Researcher: The target is a gene transfer agent family protein from Hyphomicrobiales: MSGSAKTPPLEWADGTYEFALRWGELSELQDACDAGPFVILARLASNQWRVEDIASTIRLGLIGGGTEPSKALKLVKTYVEGRPPAENVSLARGILETSIMGAPQDQPGEAPAPEAESD

The starting nanobody, numbered sequentially along its chain, is: QLQLVESGGGLVQAGGSMRLSCAASGSLSGYLVGWHRQAPGKQRELVAAILNDLIYYDDSVKGRFTISRDNTKNTVYLQMNSLKVEDTAVYYCARHGRELRGGEDYWGQGTQVTVSS

Modeller: Every structure and binding outcome discussed here is computed, not measured.

Researcher: How does the nanobody fare with Leu32Tyr in CDR1 and Leu51Phe in CDR2?

Modeller: This mutant ranks lower than the start. Binder residue 32 leaves the target's Phe38 for Ala45 and Met101 and hydrogen-bonds to Arg93, while residue 51 stays against Phe38 and Met101. The nanobody shifts, losing contacts made by its His36, Leu46 and His96. The larger rings may displace it, though neither can be blamed alone.

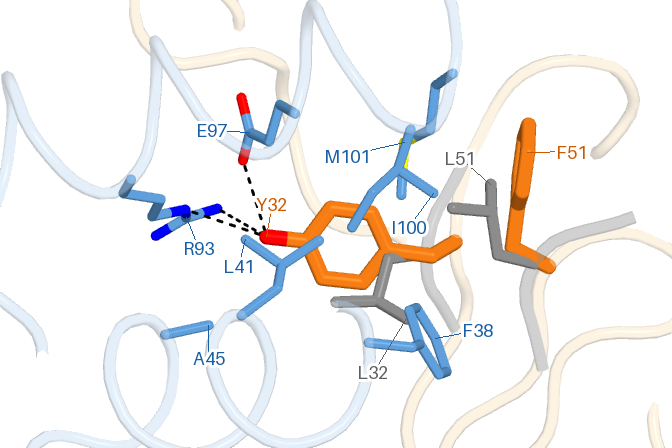
Leu32Tyr and Leu51Phe near target Phe38, Ala45, Arg93 and Met101, with old side chains gray, new ones orange and target residues blue. Here and below, any dashes link polar atoms that lie close in one sampled model; only those that persist from model to model count as bonds in the text.

Researcher: What about Gly30His in CDR1?

Modeller: Predicted binding is unchanged. Histidine, like glycine, only grazes the target's Met101, so the added side chain seems to have little to do.

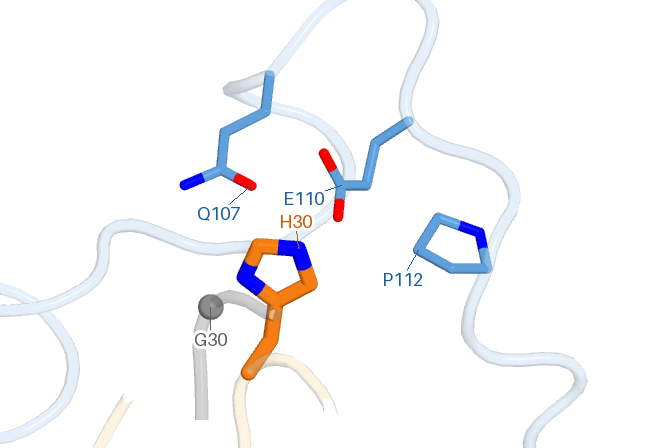
Gly30His with target Gln107, Glu110 and Pro112.

Researcher: And Glu104Asp, which shortens an acidic side chain in CDR3?

Modeller: It ranks about level with the start. Glutamate only brushes the target's Pro112 and Ala113, and aspartate has no lasting contact, so there is apparently little to lose.

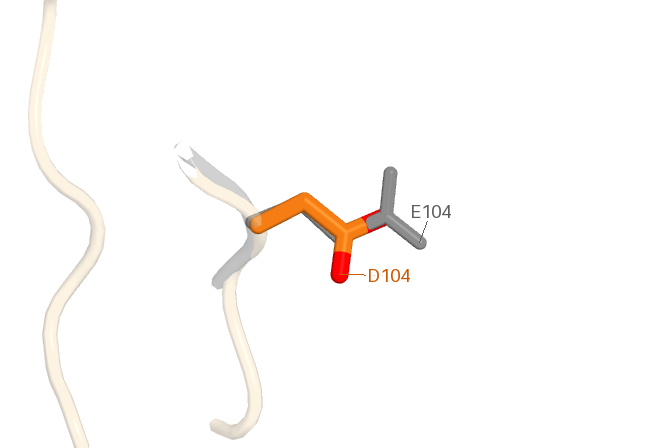
Glu104Asp, with the old binder laid onto the new pose and no target residue near enough to draw.

Researcher: What does Gly103Tyr do next door?

Modeller: Predicted affinity holds steady. Tyrosine rests on the target's Pro112, where glycine had no stable partner, but the binder's Leu46 loses its backbone hydrogen bond to target Gln48. The gain and loss may cancel.

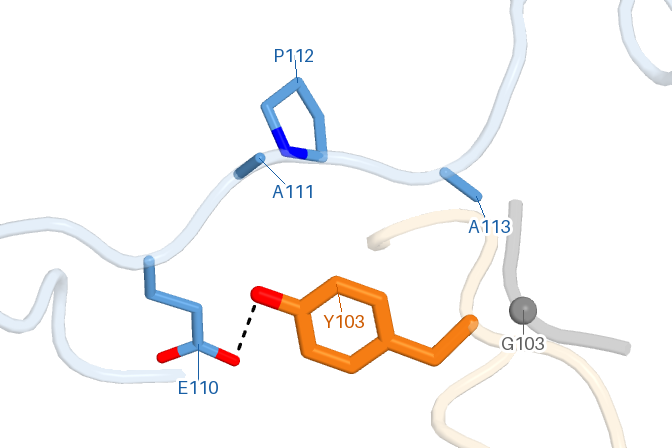
Gly103Tyr with target Glu110, Ala111, Pro112 and Ala113.

Researcher: How about Arg95Asp with Tyr106Phe, at the two ends of CDR3?

Modeller: The pair is expected to hurt. Neither original residue holds steadily to the target, and the mutant cannot be placed reliably, so contacts don't explain the drop. An indirect effect on the loop's shape is possible.

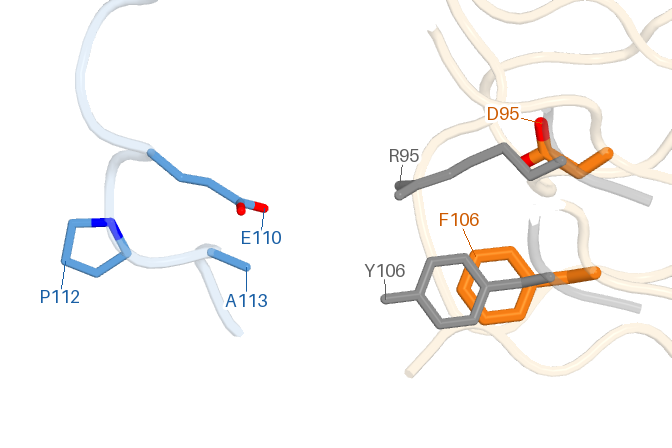
Arg95Asp and Tyr106Phe with target Glu110, Pro112 and Ala113.

Researcher: What happens with Glu99Leu, in the middle of CDR3?

Modeller: Predicted affinity falls. Glutamate forms a hydrogen bond with the target's Ser90, a salt bridge with its Arg93 and a backbone hydrogen bond with its Glu97. The leucine mutant has no dependable pose. Perhaps leucine fits too poorly here to repay the loss of the polar side chain.

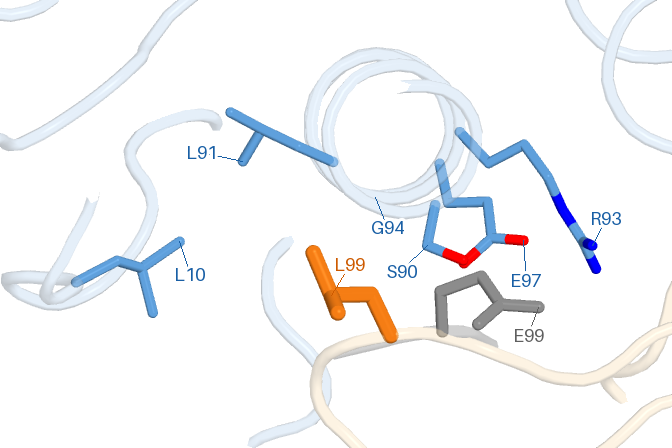
Glu99Leu with target Ser90, Arg93, Gly94 and Glu97.

Researcher: And His96Glu in the same loop?

Modeller: It underperforms the start in silico. Histidine lies against the target's Ala45 and hydrogen-bonds to its backbone, whereas with glutamate the binding arrangement is uncertain. A charged group is probably a poor partner for that small nonpolar side chain.

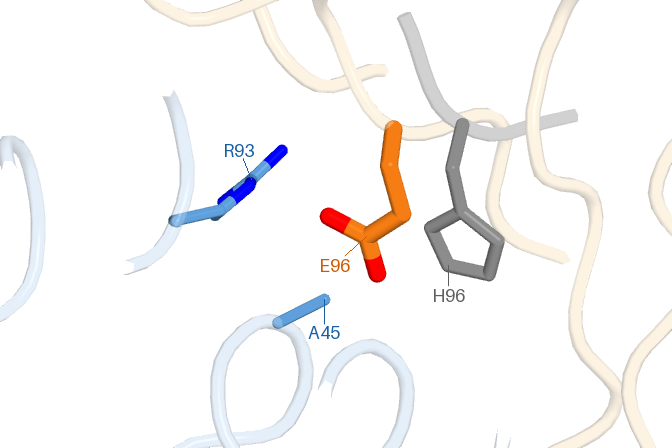
His96Glu with target Ala45 and Arg93.

Researcher: What if CDR3 takes Arg98Ser and Glu99His together?

Modeller: Predicted binding is reduced. In the start, binder Arg98 forms a salt bridge with target Glu97, and binder Glu99 with target Arg93. The mutant removes that charge pairing, a plausible cost, but it yields no trustworthy pose and the mutations' effects cannot be separated.

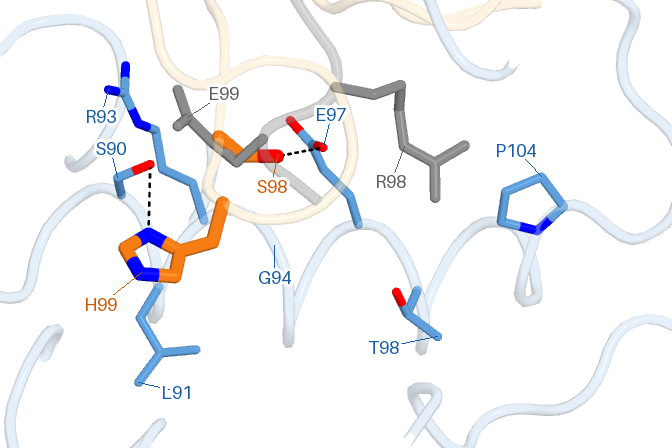
Arg98Ser and Glu99His with target Ser90, Arg93, Glu97 and Pro104.

Researcher: How does Leu100Gly, also in CDR3, compare?

Modeller: It ranks far lower. Leucine sits against the target's Thr7, Leu10 and Gly94, and the mutant has no well-defined placement. Glycine offers no side chain to cover that patch and may also make the loop too flexible.

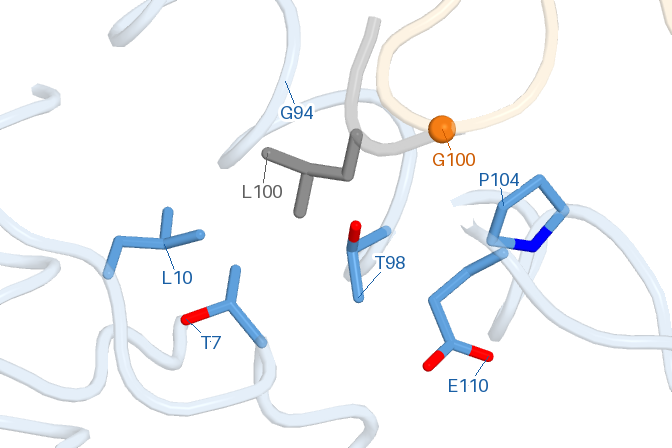
Leu100Gly with target Thr7, Leu10 and Gly94.

Researcher: And reversing a CDR3 charge with Arg98Asp?

Modeller: Predicted affinity falls sharply. Besides its salt bridge, arginine lies along the target's Glu97 and Met101. The mutant's pose is unresolved, but aspartate would lack that reach and could repel Glu97.

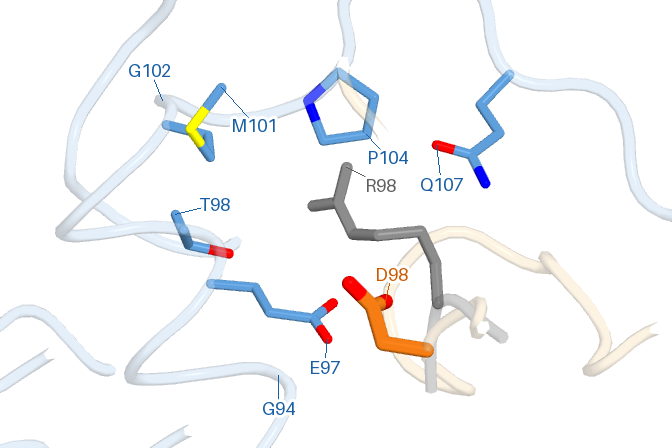
Arg98Asp with target Glu97, Met101, Gly102 and Pro104.

Researcher: Back in CDR1, what does Leu32Lys do?

Modeller: It is expected to hurt badly. Leucine makes a hydrophobic contact with the target's Phe38, and no convincing complex emerges with lysine. The likely cost is stripping water from a charged group to bury it there.

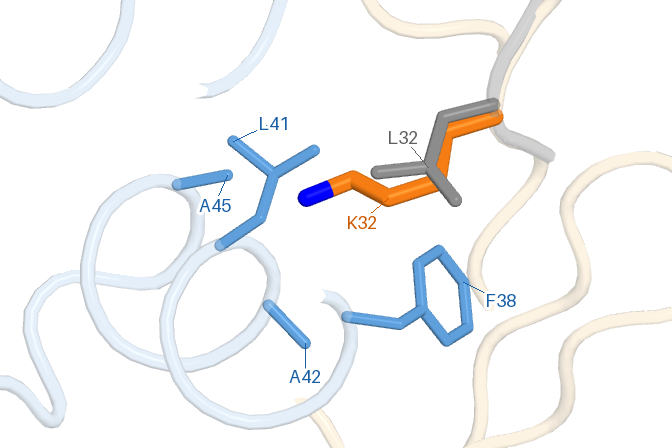
Leu32Lys with target Phe38, Leu41, Ala42 and Ala45.

Researcher: What about Leu54Met in CDR2 with Leu100Met in CDR3?

Modeller: Predicted binding is essentially unchanged. Binder Met54 keeps the target's Phe38 and adds Ile100, while binder Met100 keeps the target's Leu10 and Gly94 and trades Thr7 for Pro8. The pose moves: binder Leu32 gains target Leu41, but binder Leu46 loses its bond to Gln48 and binder Arg98 its packing against Glu97. Flexible nonpolar replacements seem to be tolerated.

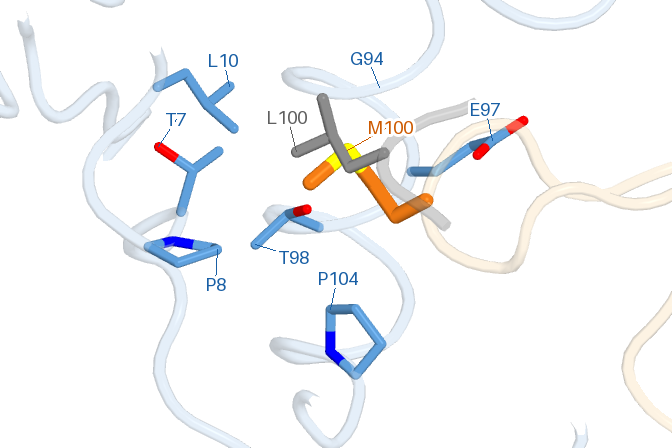
Leu100Met with target Thr7, Pro8, Leu10 and Gly94.

Researcher: And Ile55Leu in CDR2?

Modeller: It ranks about the same, so the start remains the current lead. Both isomers merely skim the target's Phe38, which may be why their branching matters little.

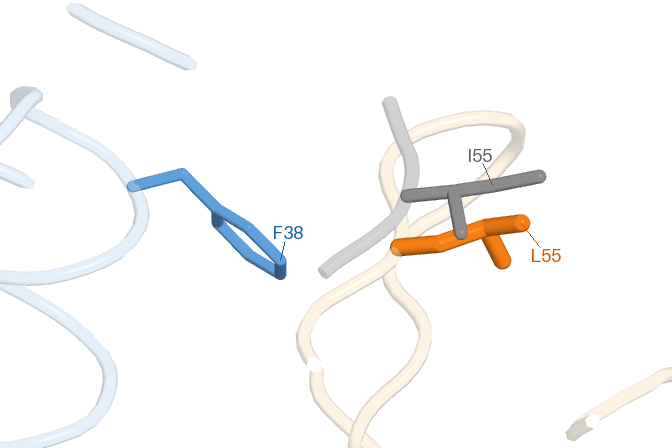
Ile55Leu with target Phe38.

Researcher: How does His96Phe fare in CDR3?

Modeller: Predicted affinity rises sharply, and this mutant becomes the current lead. Phenylalanine gives up histidine's hydrogen bond to the backbone of target Ala45, but covers both Ala45 and Ser46. A nonpolar ring appears to suit this helix surface better than a polar ring or glutamate's charge.

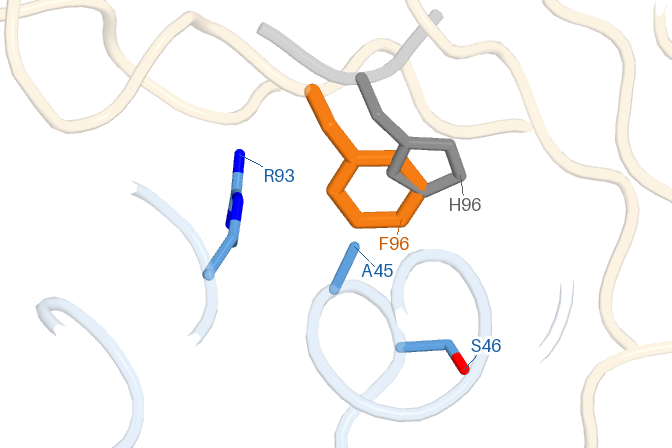
His96Phe with target Ala45, Ser46 and Arg93.

Researcher: With Phe96 carried forward, what do Leu51Phe in CDR2 and Leu100Asp in CDR3 do?

Modeller: Predicted binding is greatly reduced. The pose shifts, though binder residue 51 still meets the target's Phe38 and Met101. Binder residue 100 leaves the target's Thr7, Leu10 and Gly94 for Pro104 and ends up near the negative Glu97. Lost hydrophobic contact and charge repulsion are plausible causes, but Leu51Phe may contribute too.

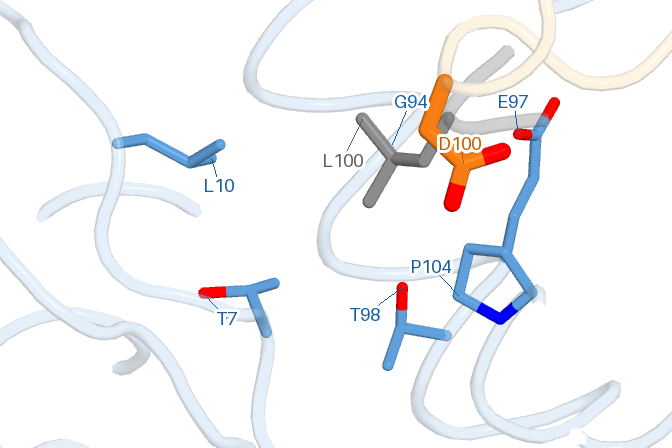
Leu100Asp with target Thr7, Leu10, Glu97 and Pro104.

Researcher: What about Phe96Leu with its CDR3 neighbor Gly97Tyr?

Modeller: This mutant ranks far below the current lead. Leucine keeps the target's Ala45 but not Ser46, and tyrosine lacks glycine's backbone hydrogen bond to target Arg93, making only glancing contact. As the nanobody moves, its Tyr56 gains target Ala42 and its Glu99 gains target Gly94, but its Arg98 and Asp105 lose their salt bridges to Glu97 and Arg93. The loop may need glycine's compactness, the ring at 96, or both.

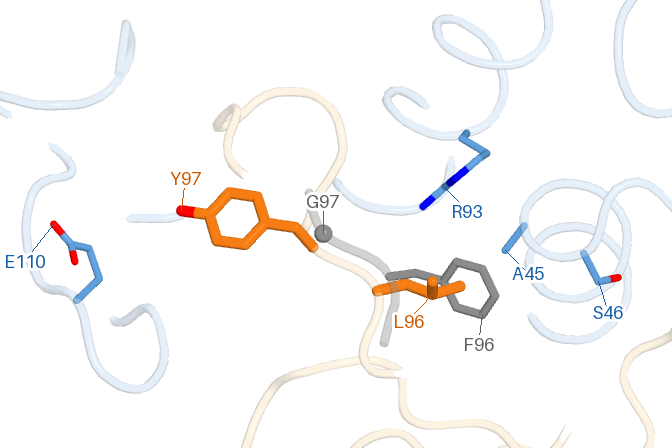
Phe96Leu and Gly97Tyr with target Ala45, Ser46 and Arg93.

Researcher: And Glu99Val in CDR3?

Modeller: It outperforms the current lead in silico and takes its place. Valine gives up the hydrogen bond to target Ser90 and the salt bridge to target Arg93, yet still leans on Arg93 and keeps the backbone bond to Glu97. The charge therefore looks dispensable. Valine's short, branched shape may fit where leucine's does not, although the Glu99Leu mutant also lacks Phe96, so the comparison is imperfect.

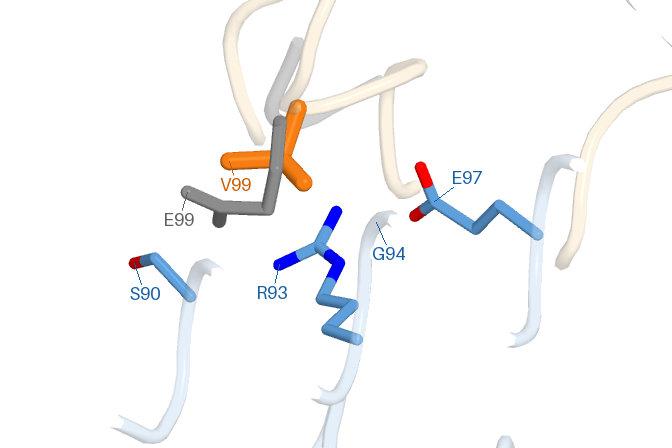
Glu99Val with target Ser90, Arg93, Gly94 and Glu97.

Researcher: On top of Phe96 and Val99, how do Tyr56Thr in CDR2 and Leu100Phe in CDR3 fare?

Modeller: Predicted binding is improved, and both mutations join the current lead. Threonine keeps the target's Phe38 but lets go of Val39. Phenylalanine retains the target's Thr7, Leu10 and Gly94 and extends to Leu91 and Ile95. Binder Leu32 also gains target Leu41, and binder Val99 gains target Gly94. Fuller hydrophobic packing by the ring is a reasonable explanation, but no mutant isolates either change.

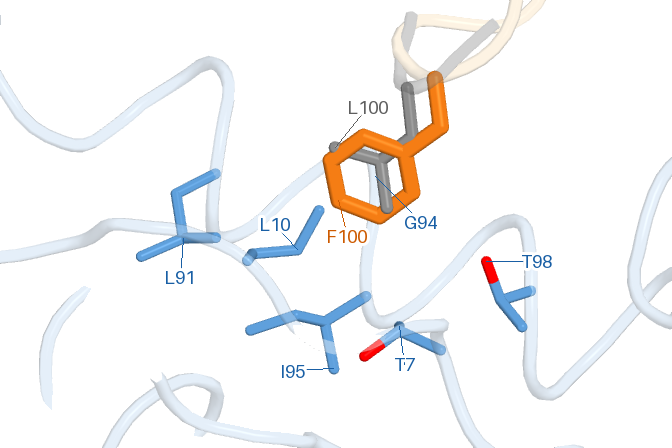
Leu100Phe with target Thr7, Leu10, Leu91, Gly94 and Ile95.

Researcher: What does Leu32Phe do in CDR1?

Modeller: It ranks lower than the current lead. Leucine touches the target's Phe38 and Leu41, and phenylalanine keeps these while adding Ala42 and Ala45, so the contacts don't account for the result. The ring might crowd the binder's Phe96, which also uses Ala45.

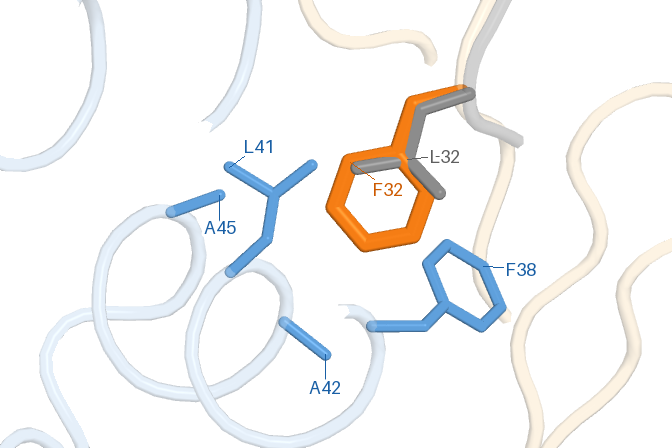
Leu32Phe with target Phe38, Leu41, Ala42 and Ala45.

Researcher: Which design ranks highest overall?

Modeller: The one carrying Tyr56Thr, His96Phe, Glu99Val and Leu100Phe. It ranks far higher than the start, and its interface is predicted with confidence. Its sequence is: QLQLVESGGGLVQAGGSMRLSCAASGSLSGYLVGWHRQAPGKQRELVAAILNDLITYDDSVKGRFTISRDNTKNTVYLQMNSLKVEDTAVYYCARFGRVFRGGEDYWGQGTQVTVSS

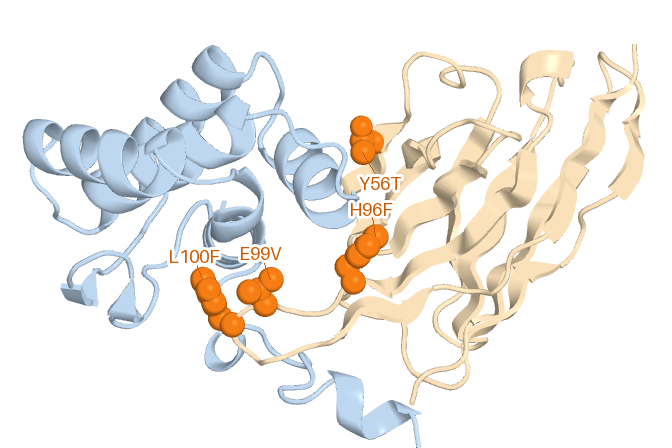
The whole final complex, with the target pale blue, the binder pale orange and side chains that differ from the start as orange spheres.

Researcher: So what does this target want from a binder?

Modeller: The predictions favor nonpolar side chains against its helices, supported by salt bridges. The binder's Leu32, Leu51, Leu54 and Thr56 gather around target Phe38, while its framework residues His36, Arg44 and Leu46 hydrogen-bond to target Ser46 or Gln48. Phenylalanine at binder position 96, over target Ala45, is the clearest single gain. Position 100 suits a large hydrophobic side chain, with phenylalanine reaching target Leu10, Leu91 and Ile95, and position 99 suits a compact valine.

The favored designs also keep binder Arg98 paired with target Glu97, and binder Gly97 and Asp105 engaged with target Arg93. The changes at binder positions 30, 55, 103 and 104 make little predicted difference.

In the binder, the predictions argue against lysine or an aromatic ring at 32, an acid at 96 or 98, leucine at 99 and glycine at 100. Phenylalanine at 51, tyrosine at 97 and aspartate at 95 or 100 are also suspect, though they appear only in double mutants.